# Mutating a minibinder against a Cytophagales DUF4174 protein

The starting design was a 77-residue minibinder with two helices and four strands, set against a DUF4174 domain-containing protein from Cytophagales, possibly a single domain of it.

Target: MESVGNQTKSLKAILDEKKDQRRVLLIYGRDDAQHFTIDQQESLNEFRDQLEERDTDVIVLIASTVTEPDRWYLMHSDFKLNPAEDFVGWLVGKDGTVKTSFTSPMAPQELFRIIDDMPMRQQEK

Starting binder: MNALDMFIRYLRRKYRRKAESIEIRSPIVRHKGTERILIILTLLDKGGSIFTEIYVMNEEQLAREVRKLLRRARRRQ

Folding the sequences together gives this model.
């Protein structure tokens, strides 16, 4: 496959398409600190149905594969990425705004508490 | 077919209308002293890669997930 970084749909465009439809758990992990990403994804295994019930997609970004425009966007938007962090997660609401961020793997139960406290989530039930 | 093949087939079906094509790799890694299967899903469109999603499971967890998927499929017929 040719290098797709220069012609890929931007992260912003991907997130904009999900507005009003899906929440996003966005995970950023450095290649040399992969254990954080593995721990997070492993913790979610037993909760994939509960993520789907809450209309939540999981997107994983590996630092070395993030394009320069997407890195700039993450650094200079509400995501406020510090590229020196080994691991960052963000929960993006259906309105497209960042609801919380974390720099170590988040317990799925805490993630669900945050989602369930959102006004839009309470209307869905 | 084995549990991994069944899970990969499920992922291909789940995402088939989300992208032009789907790349899936499934390396085995050692993490905290035991083996894990990383299932690395990359969605591709005409402009290239859209995003990557990673599932991390040991063999027992994968078998359990596949059994869940098979139960759902039988209930839908």

The binder's fourth strand ran alongside a target strand, with Thr52 bonded backbone to backbone with target Val60. Binder Phe51, Ile54 and Val56 packed against target Ile59, Val60 and Ile38, respectively. Salt bridges tied the binder to target Asp39, Glu42, Glu46, Arg48 and Asp49. All structures and binding outcomes here were predicted, and none was measured.

## Trial 1: Glu23 to Lys, Gly47 to Leu

Predicted binding was essentially unchanged, and the starting design remained the incumbent. Position 23, on the first strand, had no lasting target contact in either form. In a loop, Leu47 rested on target Lys9 where glycine had grazed Thr8, to no evident benefit.

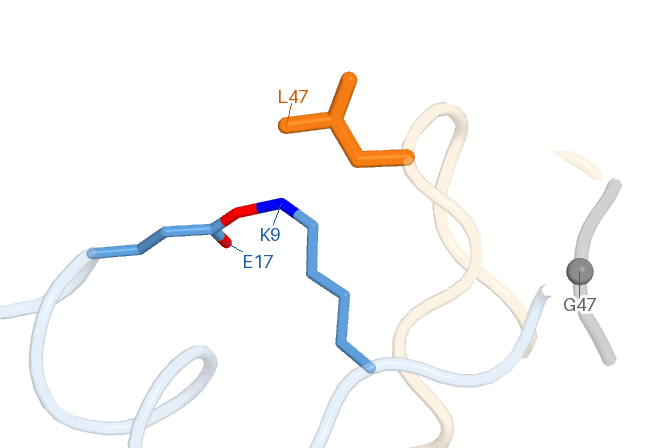
Gly47 to Leu near target Lys9 and Glu17, with the old binder overlaid on the new pose (old side chain gray, new orange, target residues blue). Each close-up shows one of several predicted models, with close polar atoms joined by dashes; some don't hold up in repeat predictions, and the text doesn't count them.

## Trial 2: Glu23 to Ser, Glu53 to Arg

This pair was predicted to weaken binding and was dropped. Glu53, on the fourth strand, had formed a salt bridge with target Arg48, and the variant had no reliable placement. Charge repulsion is a plausible cause, though Ser23 may have contributed.

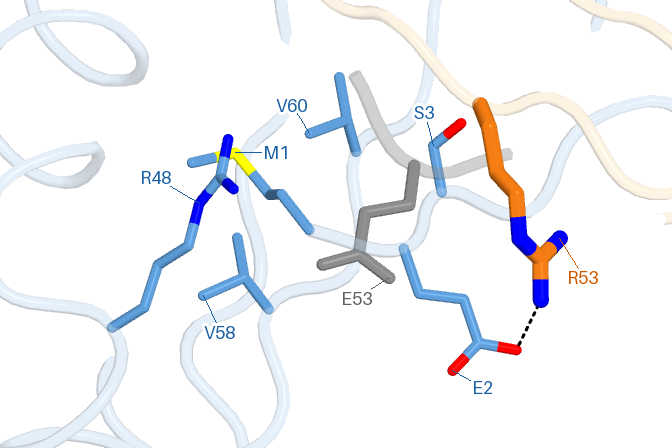
Glu53 to Arg, with target Arg48, Val58 and Val60.

## Trial 3: Ile54 to Asn

The predicted effect was negative, so isoleucine stayed. It had packed on target Val60 while its backbone bonded to target Gln41. With asparagine the docking became uncertain, probably because a polar amide covers valine poorly.

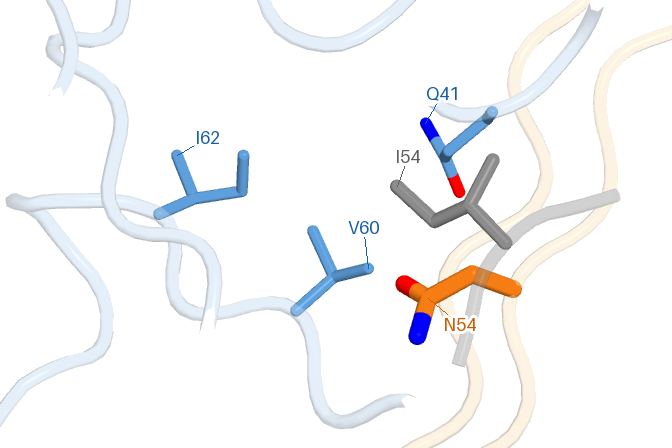
Ile54 to Asn, with target Gln41, Val60 and Ile62.

## Trial 4: Arg36 to Lys, Leu38 to Met

By the model, this variant was less likely to bind, and it was discarded. On the third strand, Arg36 had lain against target Glu42 in a salt bridge, while Leu38 brushed target Ile38. No convincing complex emerged. Lysine keeps the charge but lacks arginine's broad hydrogen-bonding head, although either mutation could be responsible.

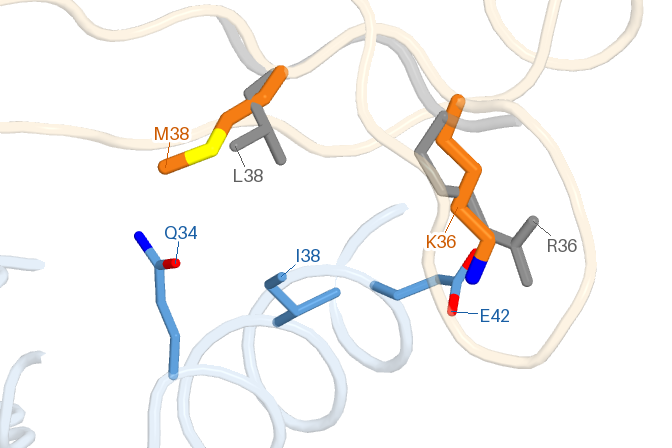
Arg36 to Lys and Leu38 to Met, overlaid on the earlier pose, with target Gln34, Ile38 and Glu42.

## Trial 5: Ile50 to Trp

Predicted binding held level, leaving the incumbent in place. Early in the fourth strand, Ile50 had only skimmed target Ile14. Tryptophan leaned on target Thr8 instead, a loop contact that apparently added little.

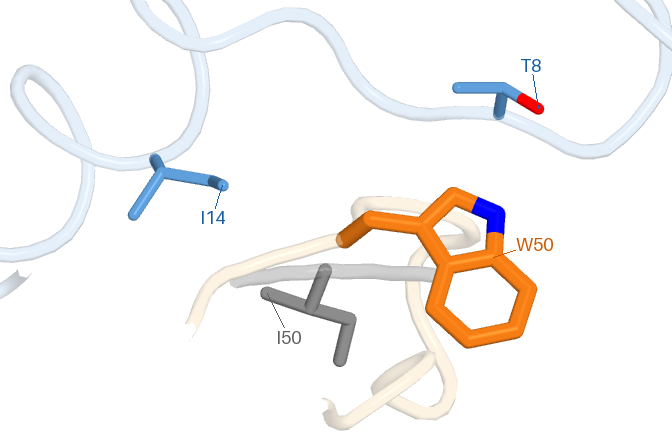
Ile50 to Trp, with target Thr8 and Ile14.

## Trial 6: Ser49 to Pro

The predicted effect was neutral, and proline was not kept. This loop serine had lightly touched target Thr8 and Lys9. Proline retained only the glancing contact with Thr8, suggesting that the serine hydroxyl was dispensable.

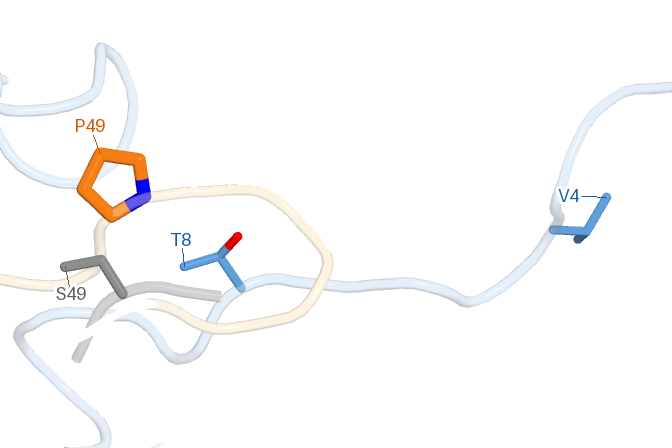
Ser49 to Pro, with target Val4 and Thr8.

## Trial 7: Ser49 to Tyr, Val56 to Trp

These mutations were predicted to weaken binding and were set aside. Val56 had fitted against target Ile38 and Glu42, with its backbone bonded to target Asn45. The variant lacked a dependable pose. Tryptophan may be too bulky against that helix, but the loop tyrosine was not tested separately.

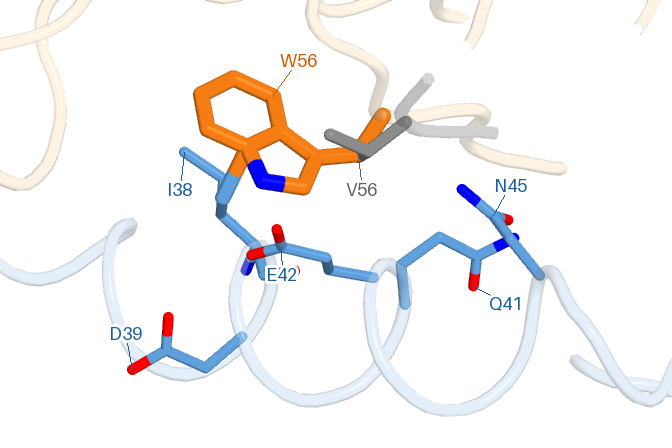
Val56 to Trp, with target Ile38, Gln41, Glu42 and Asn45.

## Trial 8: Glu53 to Pro

Proline made binding less likely in the model and was rejected. The complex was no longer well defined. Proline removes the charge that paired with target Arg48 and fits strands poorly, so it may also have disturbed the neighboring backbone bonds.

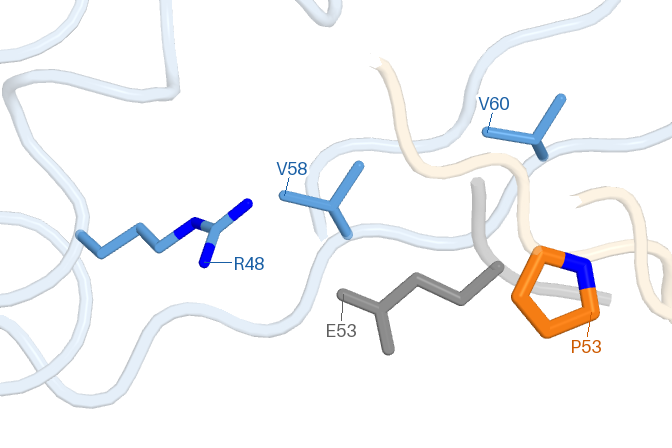
Glu53 to Pro, with target Arg48, Val58 and Val60.

## Trial 9: Glu23 to Ser, Ser49 to Asn

The predicted effect was negative, and the incumbent stood. The variant could not be placed reliably, which the sparse original contacts do not explain. Ser23 also appeared in trial 2, so that loss cannot be assigned to Arg53 alone.

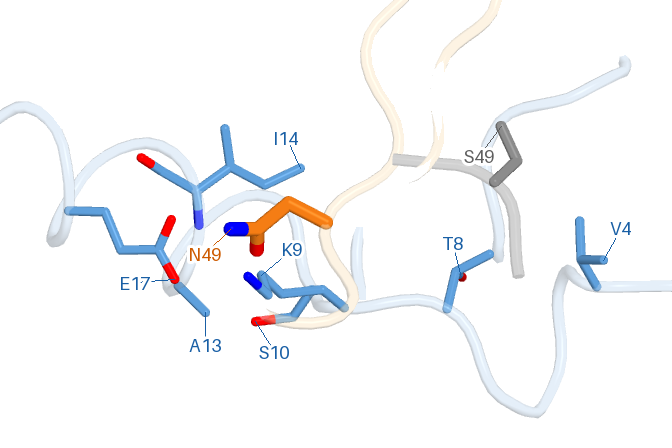
Ser49 to Asn, overlaid on the earlier pose, with target Thr8, Lys9 and Ile14.

## Trial 10: Leu44 to Ser, Glu65 to Gln

Together these were predicted to strengthen binding, and the variant became the incumbent. On the second helix, Glu65 had scarcely reached target Asn45. Glutamine hydrogen-bonded to that residue's backbone and to target Glu46, and a neutral donor plausibly suits this acidic patch better than another carboxylate. Position 44, on the third strand, had no steady target contact before or after, but may share the credit.

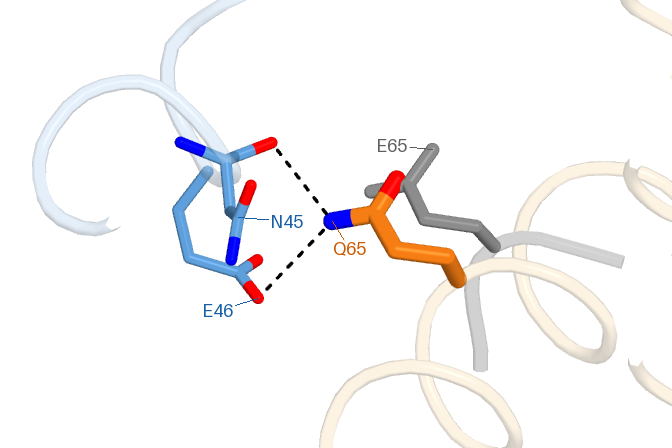
Glu65 to Gln, with target Asn45 and Glu46.

## Trial 11: Met57 to Ala

Predicted binding weakened sharply, so methionine stayed. In the incumbent, this fourth-strand side chain packed against target Asn45. Alanine gave no trustworthy pose, perhaps because a methyl group cannot fill the same space.

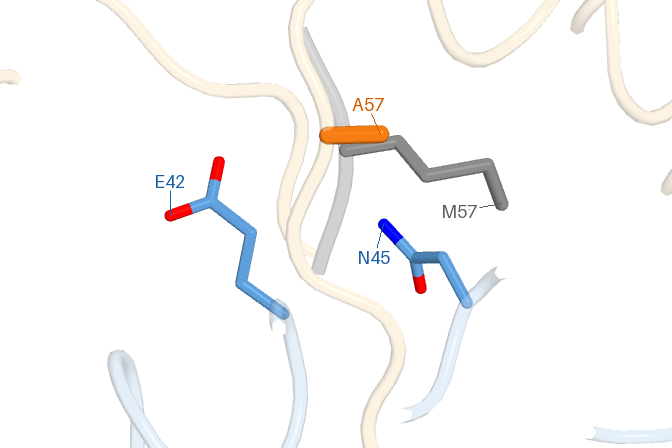
Met57 to Ala, overlaid on the earlier pose, with target Glu42 and Asn45.

## Trial 12: Thr52 to Lys

The model found this variant more likely to bind, and it took over as incumbent. Lysine preserved the backbone pairing with target Val60, and binder Gly47 gained a backbone bond to target Lys9. The lysine side chain found no clear partner, so the benefit may have been indirect.

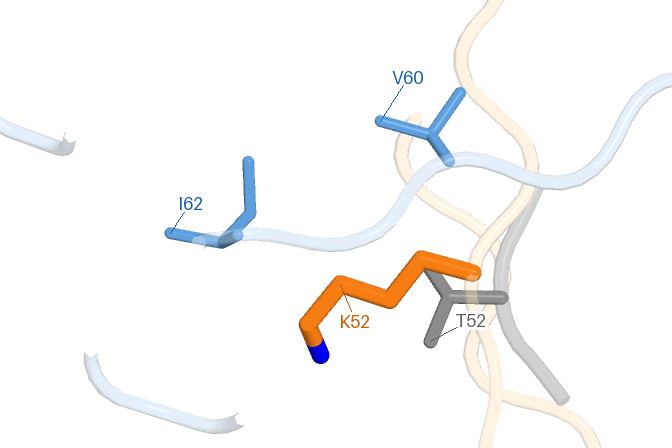
Thr52 to Lys, with target Val60 and Ile62.

## Trial 13: Arg9 to Glu, Phe51 to Asn

The predicted effect was strongly negative, and neither mutation was retained. Phe51 had packed on target Ile59, which asparagine hardly reached, and binder Gln65 lost its bond to the target Asn45 backbone. Lost hydrophobic cover is the likelier explanation. Position 9 had no steady target contact, though reversing its charge could have affected the first helix.

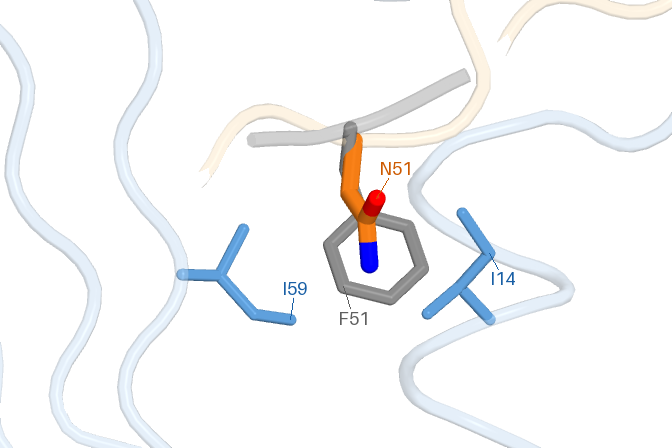
Phe51 to Asn, with target Ile14 and Ile59.

## Trial 14: Glu53 to Asp

This mutation was predicted to strengthen binding and was carried forward. Aspartate kept the salt bridge to target Arg48 and the packing on target Val58, and added a hydrogen bond to target Gln41. The shorter side chain seems to position its carboxylate for both polar partners. Elsewhere, binder Gln65 bonded to target Glu46 in place of the Asn45 backbone, and binder Lys68 lost its salt bridge to target Asp49.

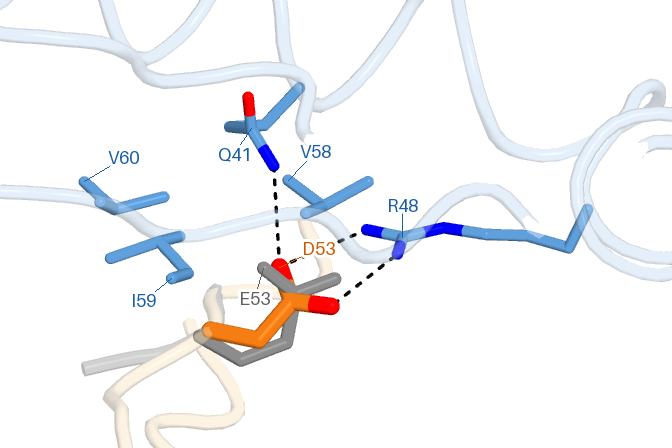
Glu53 to Asp, with target Gln41, Arg48 and Val58.

## Trial 15: Lys32 to Asn, Asp53 to Phe

This variant was far less likely to bind by the model, and the incumbent held. It had no credible pose. The mutations removed the charges behind two salt bridges, from loop residue Lys32 to target Asp39 and from Asp53 to target Arg48. Either loss, or the ring's bulk, could have mattered.

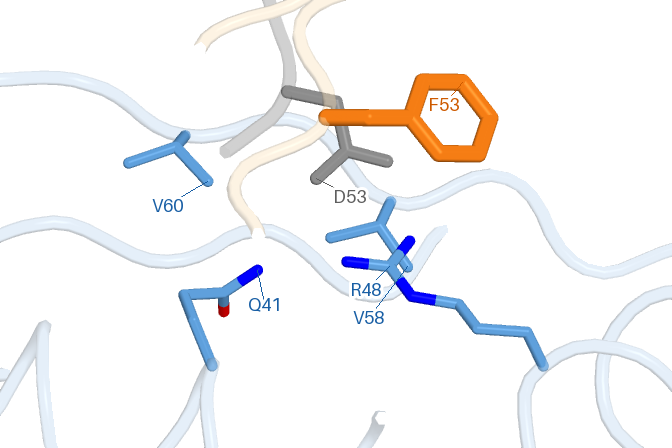
Asp53 to Phe, overlaid on the earlier pose, with target Gln41, Arg48 and Val58.

## Trial 16: Lys52 to Val, Val56 to Ser

Predicted binding fell steeply, and both were discarded. Val56 had packed against target Ile38, Gln41 and Glu42, and the variant's placement was unresolved. Serine is probably too small and polar there. Valine could in principle keep the backbone bond to target Val60, but it also displaced the beneficial Lys52.

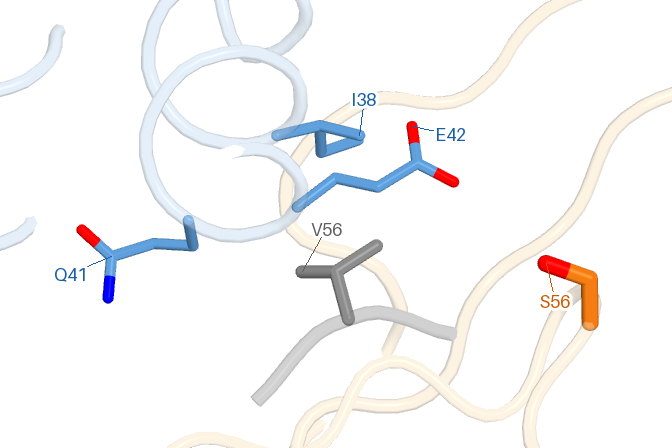
Val56 to Ser, overlaid on the earlier pose, with target Ile38, Gln41 and Glu42.

## Trial 17: Ser49 to Leu, Ile54 to Gly

The pair had a large negative predicted effect and was dropped. Ser49 had made only faint contacts, whereas Ile54 covered target Val60 and made backbone bonds to target Gln41 and Arg48. No firm pose remained. Glycine would remove that packing and loosen the strand, consistent with trial 3, although Leu49 may have contributed.

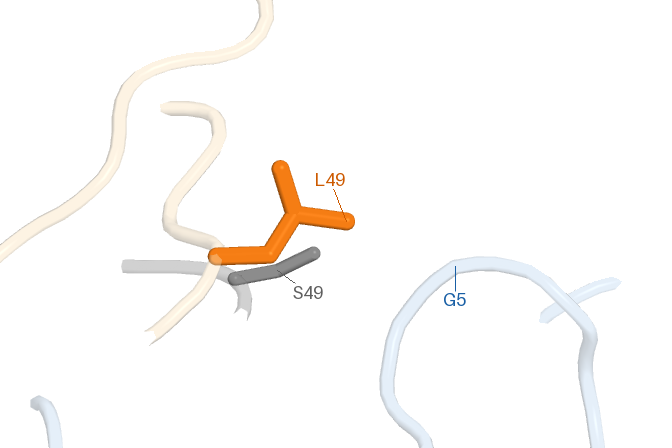
Ser49 to Leu, overlaid on the earlier pose, with target Gly5.

## What this target wants from a binder

The best design came from trial 14 and carried Leu44 to Ser, Thr52 to Lys, Glu53 to Asp and Glu65 to Gln. It was predicted to be far more likely to bind than the start, with a confidently modelled interface.

Final binder: MNALDMFIRYLRRKYRRKAESIEIRSPIVRHKGTERILIILTLSDKGGSIFKDIYVMNEEQLARQVRKLLRRARRRQ

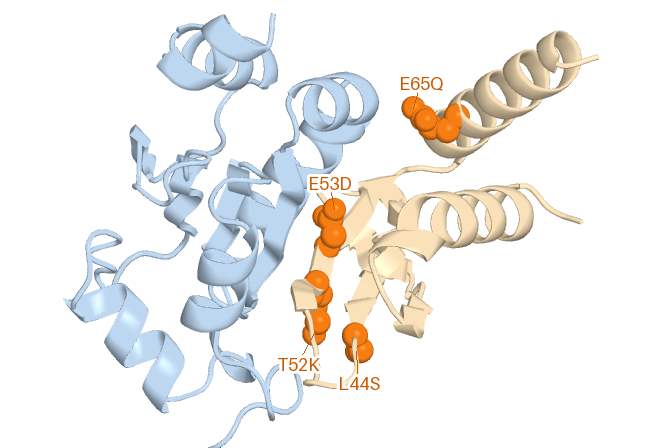
The final complex, with the target pale blue, the binder pale orange and the mutated side chains as orange spheres.

The predictions favor an intact fourth strand paired with target Val60. Along it, they favor hydrophobic side chains: Phe51 against target Ile59, Ile54 against target Val60, a compact Val56 against target Ile38, and Met57, which packed on target Asn45 when tested. Position 53 did best as a short acid serving target Gln41 and Arg48, and lysine outperformed threonine at 52.

Around this strand, the modelled interface matches the target's acids with cations and hydrogen-bond donors. Binder His31 and Lys32 meet target Asp39, Arg36 and Gln61 meet Glu42, Arg64 and Gln65 meet Glu46, Arg72 meets Asp49, and Lys18 meets Glu52 and Asp57. Most of these pairs were never tested individually.

The predictions argue against proline or loss of the acid at binder position 53, and against trimming the strand's hydrophobic residues or making them polar. With less certainty, they disfavor a bulky residue at 56 and serine at 23. Extra bulk toward target Thr8 and Lys9 brought no predicted gain.